# Designing a minibinder against a bacterial DNA mismatch endonuclease

The target is a bacterial DNA mismatch endonuclease, also called patch repair protein.

Target sequence: MKRIRRRDTAPELLVRAWLWRRGTRFTTHNGDLPGSPDLANRSKRWGIFVHGCFWHGHEGCKKATVPKRNNSFWVEKIAGNRARDLKKEKALGELGFKVLVVWQCEAERLGGDRTIERKLLSLLPHPPRRVGQ

Starting binder: QEIYEFIVEIPLEDYKVKYPPDPDPLEETLEYFSKKAIKEGENQVVDVPGYRYILTPSGRVLVYRLIQ

This is the structural model for those sequences.
């Protein structure tokens, strides 16, 4: 039995599923955009970064522990990730993109938490009106 | 009190996956501790949520999943 790849983790897939249900188009593999957002729509000019709470140090989140084993390594690793995150967000925002960060814990609450859903809706254009429904 | 189940032992290069333009944080971490294990001749233990990785001086990784 093959293991599930970490790159296609549940948080990003949950956000993609939510977007698909709304008929929202997006791209992945956005390495040619400044900031390399996980999800983007170039014509509508928005980008989403989906961050694991542990790896990116989500402040105030119980999933964002810092291991005691090799603590100095982890403190530096997480601080470096956060610094890179801020640079990525700034780079994309300077192109006029709307930028949203979705944390792992927020992605896991999609479908039941109005707070994260409101953030996503504020980023996206209104759904197209259905004709002949 | 933490209990781990063994999943696999494989060469680290076989565990790595290269998809994004930026390096995967876990893969970067495993590479760092793999080099440390090789240099020091001692296993290196890396704990992240849900998993334990042991990097060996022979360039292999033992993967353990946290269970109760």
């Amino acid at each position: 039995m093959k293991r599930i790849r970490r790159r296609d983790t549940a948080p990003e897939l949950l956000v993609r599923a939510w977007l698909w249900r709304r008929g929202t188009r997006f791209t992945t593999h956005n390495g040619d955009l400044p900031g390399s957002p996980d999800l983007a729509n170039r014509s509508k000019r928005w980008g989403i970064f989906v961050h694991g709470c542990f790896w990116h140090g989500h402040e105030g989140c119980k999933k964002a522990t810092v291991p005691k084993r090799n603590n100095s390594f982890w403190v530096e690793k997480i601080a470096g990730n956060r610094a890179r995150d801020l640079k990525k967000e700034k780079a994309l925002g300077e192109l006029g993109f709307k930028v949203l960060v979705v944390w792992q814990c927020e992605a896991e609450r999609l479908g039941g938490d109005r707070t994260i859903e409101r953030k996503l809706l504020s980023l996206l254009p209104h759904p197209p009106r259905r004709v002949g429904q | 009190q933490e209990i781990y189940e063994f999943i696999v032992e494989i060469p680290l290069e076989d565990y790595k996956v290269k998809y994004p333009p930026d390096p995967d944080p876990l893969e970067e971490t495993l590479e760092y501790f793999s080099k440390k294990a090789i240099k020091e001749g001692e296993n290196q233990v890396v704990d992240v949520p849900g998993y334990r990785y042991i990097l060996t001086p022979s360039g292999r990784v033992l993967v353990y999943r946290l269970i109760q």

Every structure and binding outcome here is predicted by computer, and none has been measured.

## The second helix and second strand

What happens with Thr29Met, at a binder helix position that rests against the target's Trp55, Phe73 and Trp74?

Result: Predicted binding is about the same, so the starting design stays. Met29 keeps those neighbors, and in a shifted pose binder Glu28 gains a salt bridge to target Arg84 while binder Val46 meets target Trp74. The extra contacts bring no clear benefit.

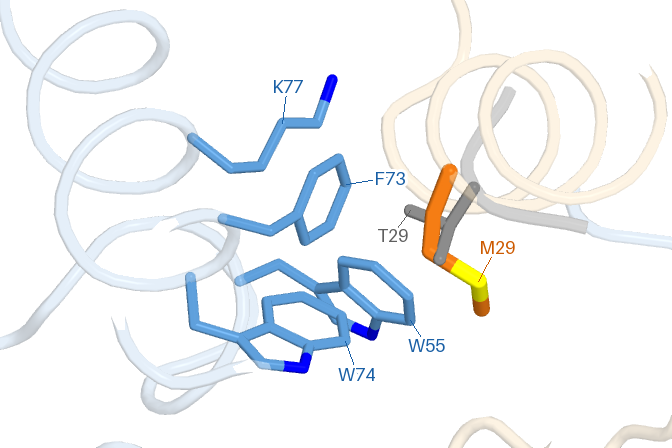
Thr29Met, with the old side chain in gray, the new one in orange, and target Trp55, Phe73, Trp74 and Lys77 in blue. The close-ups each come from a single predicted structure, whose polar contacts are dashed; a bond that most other predictions lack is treated as absent in the text.

Binder Val48, on the second strand, nestles against target Phe54, Trp55 and Trp74. How does Val48Asn fare?

Result: The variant underperforms badly in silico and cannot be placed reliably on the target. A polar amide probably makes a poor partner for this greasy aromatic patch.

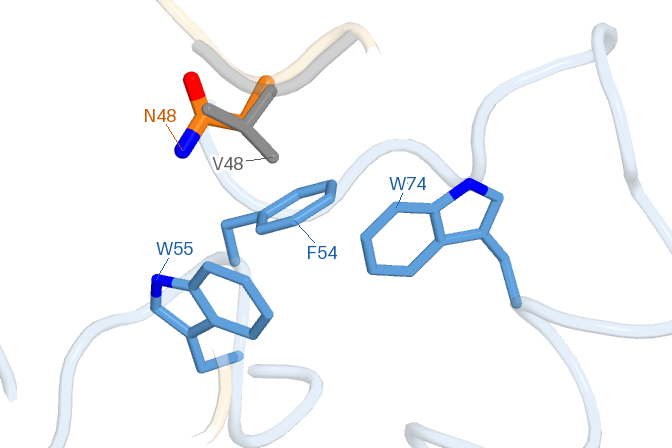
Val48Asn beside target Phe54, Trp55 and Trp74.

On the helix, binder Tyr32 leans on target Phe73. What does removing its hydroxyl with Tyr32Phe do?

Result: Predicted binding is weaker, and no dependable pose emerges. The hydroxyl seems to matter, though the contact with Phe73 does not explain why.

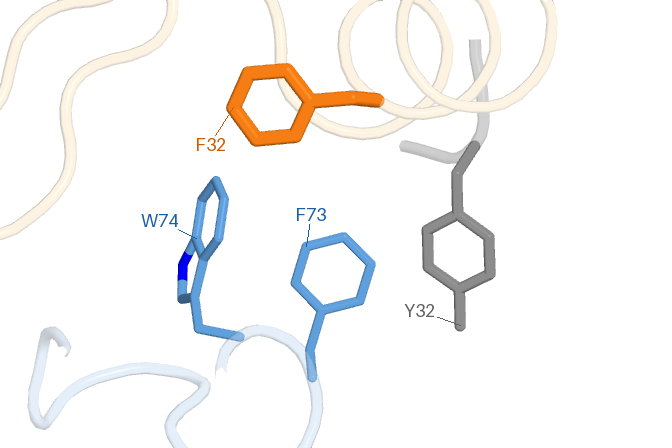
Tyr32Phe with target Phe73 and Trp74.

Binder Asp47 forms a salt bridge from the strand to target Arg69. What if Asp47Asn neutralizes it?

Result: The calculation disfavors the mutation and leaves the binding geometry uncertain. Losing the negative charge is a plausible cause, especially with the binder's positive Arg52 close to Arg69.

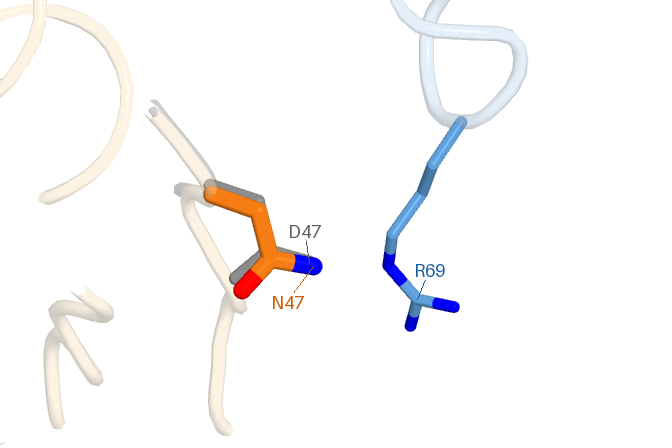
Asp47Asn next to target Arg69.

## The loop before the helix and the contacts around target Arg69

Binder Pro23 sits in a loop and has no consistent contact with the target. Does Pro23Ser make a difference?

Result: Predicted binding is much stronger, and this variant becomes the best design so far. Ser23 has no lasting target contact either, but the pose shifts. Replacing the rigid proline may let the neighboring helix settle more comfortably, although direct contacts cannot account for the gain.

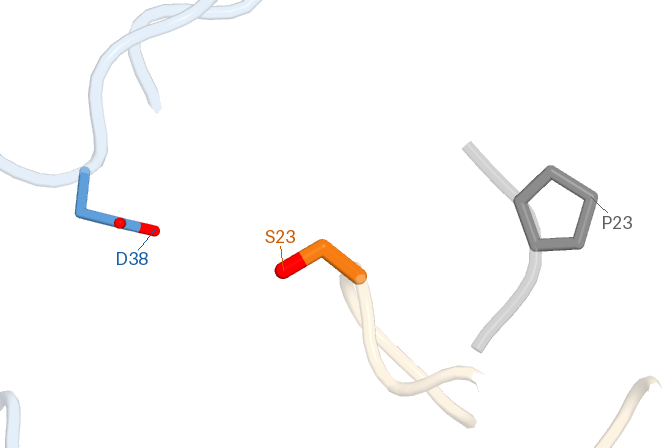
Pro23Ser with target Asp38, the old binder superimposed on the new pose.

With Ser23 carried forward, what comes of Val45Ile, which enlarges a binder strand residue lying against target Arg69?

Result: The mutation is predicted to be harmless but no help, and is not kept. Ile45 still lies against Arg69, so the added carbon apparently finds little to do.

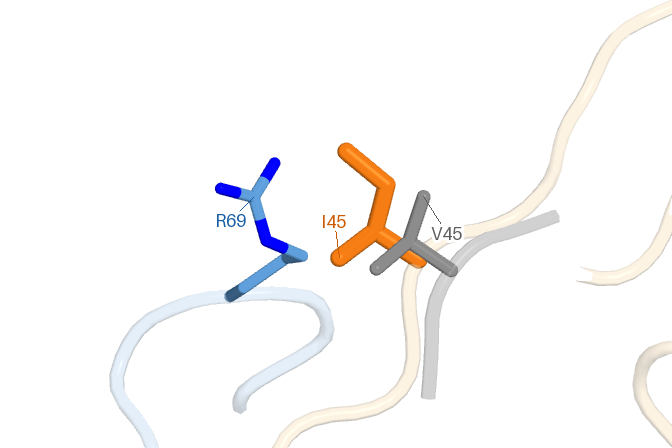
Val45Ile alongside target Arg69.

Binder Tyr19 is another loop residue without a regular target partner. How does Tyr19Phe compare?

Result: Predicted binding hardly changes, and Tyr19 stays. Phe19 also makes no persistent contact, which suggests that this hydroxyl contributes little to the interface.

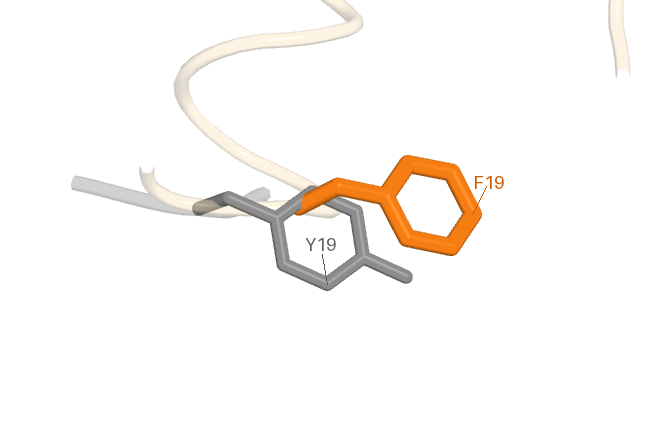
Tyr19Phe, with the old binder overlaid on the new pose and no target residue near enough to show.

Binder Phe33 reaches from the helix to target Asn70 and Phe73. What is the effect of Phe33Met?

Result: It is predicted to impair binding. Met33 touches the same residues, but a flexible chain may cover them less well than a broad, rigid ring.

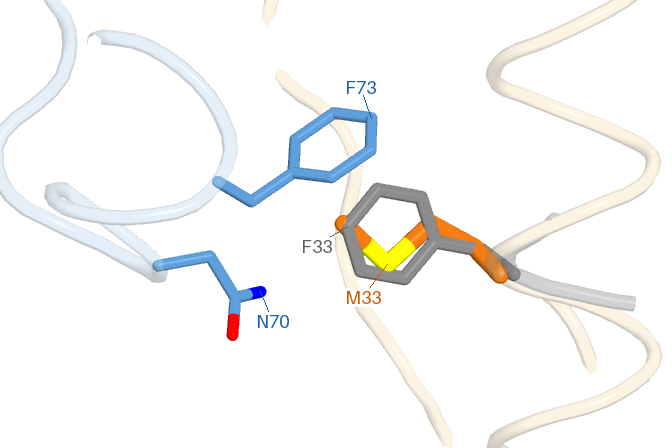
Phe33Met with target Asn70 and Phe73.

Binder Asp22, in the loop, pairs with target Lys88 in the starting design but only grazes target Arg7 in the best design so far. What does Asp22Ser do?

Result: The calculation has no real preference, so Asp22 remains. Ser22 has no stable target contact, and the brush with Arg7 was probably worth little.

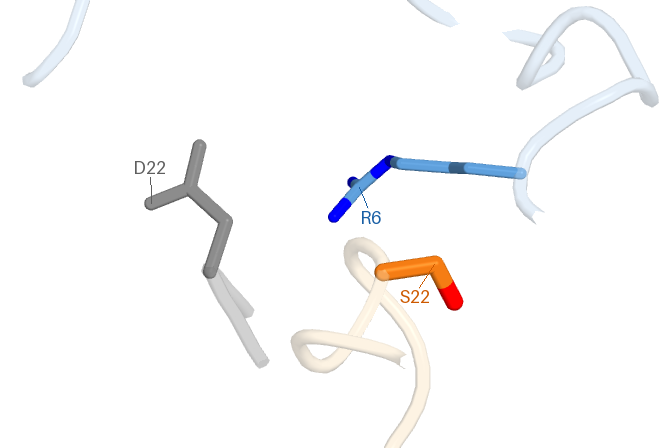
Asp22Ser with target Arg6, the old binder superimposed on the new pose.

## The start of the second helix

Binder Pro25 sits against target Trp55. What happens when Pro25Asp puts a negative charge there?

Result: The variant outperforms the best design so far in silico and replaces it, carrying both Ser23 and Asp25. In a shifted pose, Asp25 keeps the Trp55 contact, lies against target Lys77 in a salt bridge, and hydrogen-bonds to target Asn81. These polar interactions, unavailable to a proline side chain, likely explain the gain.

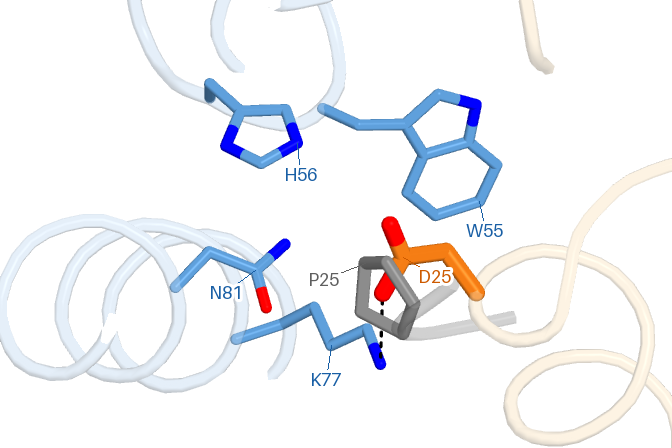
Pro25Asp among target Trp55, His56, Lys77 and Asn81.

Binder Asp25 now engages target Trp55, Lys77 and Asn81. How does the hydrophobic swap Asp25Met fare?

Result: Predicted binding weakens, so Asp25 is retained. Met25 touches target Trp55, His56 and Asn81, but the salt bridge and hydrogen bond disappear. The pose also moves, parting binder Val46 from target Trp74. This site appears to value polar complementarity over hydrophobic bulk.

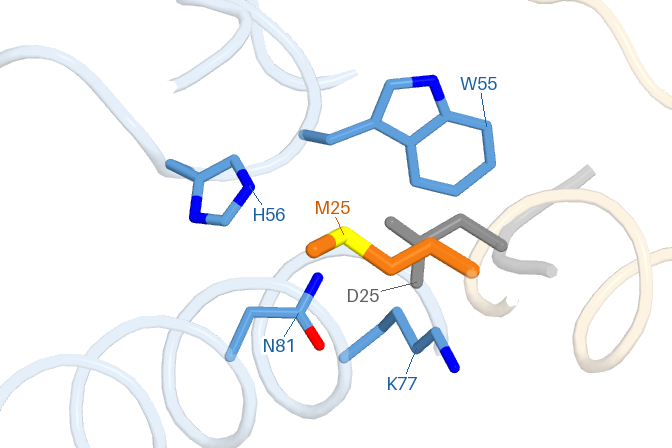
Asp25Met among target Trp55, His56, Lys77 and Asn81.

## The second strand and its adjoining loop

Binder Val45 still rests on target Arg69. What does Val45Ile do now that Asp25 is present?

Result: Predicted binding is again essentially unchanged, and valine stays. Ile45 keeps the Arg69 contact, suggesting that either branched side chain suits the position.

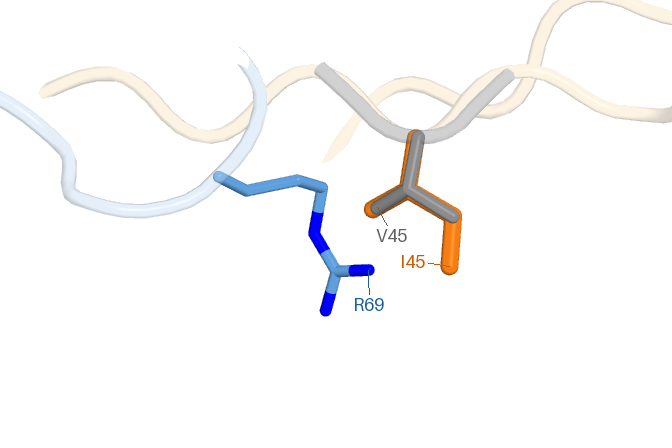
Val45Ile next to target Arg69.

Just past the strand, binder Pro49 sits against target Phe54. What follows from Pro49Trp?

Result: The mutation is predicted to be very harmful. Trp49 loses Phe54 and only skims target Gln104. The large indole may not fit where the compact proline does, and the loop may also need proline to hold its shape.

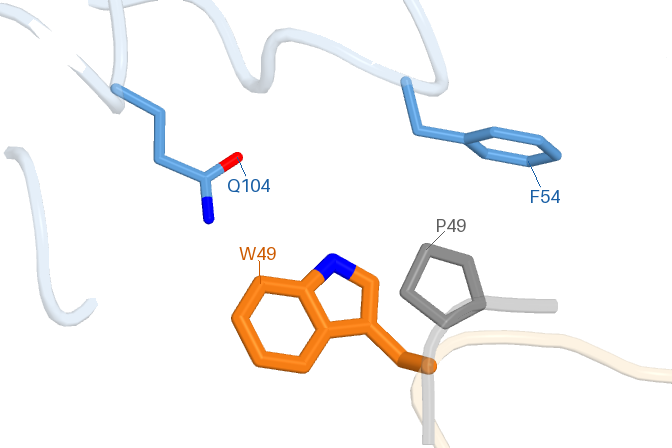
Pro49Trp with target Phe54 and Gln104.

## The helix face opposite target Phe73

The ring of binder Tyr32 contacts target Phe73. How does Tyr32Leu, with its shorter, branched side chain, compare?

Result: The calculation strongly disfavors it and yields no trustworthy pose. Leucine may lack the reach and flat surface to meet Phe73, though ring loss cannot be the whole story at this position, since phenylalanine also falls short.

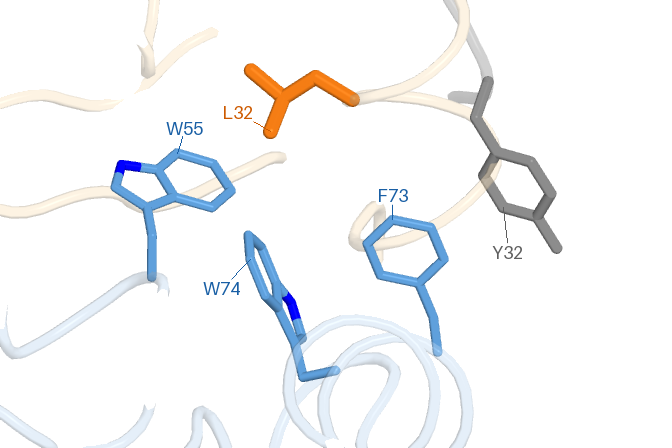
Tyr32Leu overlaid on the earlier design's pose, with target Trp55, Phe73 and Trp74.

Binder Glu28 makes a salt bridge with target Lys77. What if Glu28Trp trades the charge for a large ring?

Result: The variant performs about equally in silico and is not adopted. The pose shifts, and Trp28 lies against target Phe73 and Lys77. The new packing may roughly offset the lost salt bridge.

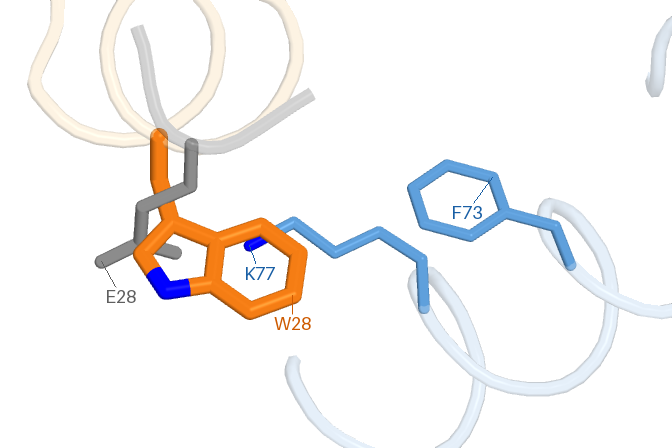
Glu28Trp beside target Phe73 and Lys77.

What about Tyr32Met, which puts a flexible chain where the binder's tyrosine meets target Phe73?

Result: This variant underperforms in silico, and Tyr32 stays. Met32 does reach Phe73, so contact alone seems insufficient. Tyrosine's combination of ring and hydroxyl may be what counts.

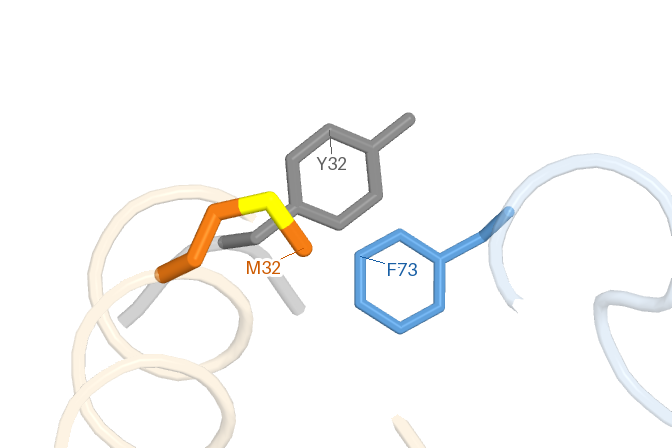
Tyr32Met with target Phe73.

## The whole interface

The best design overall is Pro23Ser + Pro25Asp, with predicted binding much stronger than that of the starting design and a confidently modelled interface.

Final binder: QEIYEFIVEIPLEDYKVKYPPDSDDLEETLEYFSKKAIKEGENQVVDVPGYRYILTPSGRVLVYRLIQ

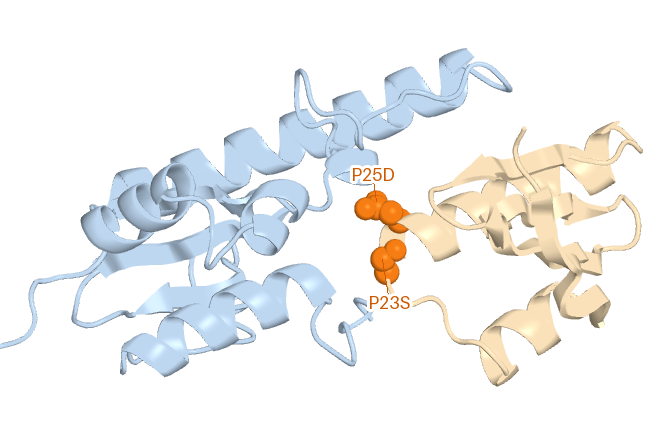
The final complex, with the target in pale blue, the binder in pale orange, and the side chains changed by Pro23Ser + Pro25Asp as orange spheres.

The predictions favor a binder that covers the target's aromatic patch of Phe54, Trp55, Phe73 and Trp74. On the binder's strand and adjoining loop, that means compact nonpolar residues, Val48 and Pro49, with Val46 alongside. On its helix, it means tyrosine at position 32 and an aromatic ring at 33, with Leu26 and Thr29 completing the packing.

At the edge of the patch, the predictions favor aspartate at binder position 25, facing target Lys77 and Asn81. They also prefer serine to proline at loop position 23, even without a direct contact. Binder Asp47 is preferred to asparagine in the starting design, although its salt bridge is not among the final contacts.

Binder positions 19, 22, 28, 29 and 45 tolerate the substitutions tried, with no predicted gain. The changes to avoid, by these calculations, are a polar amide at 48, a bulky ring at 49, methionine at 25 or 33, and phenylalanine, leucine or methionine in place of Tyr32.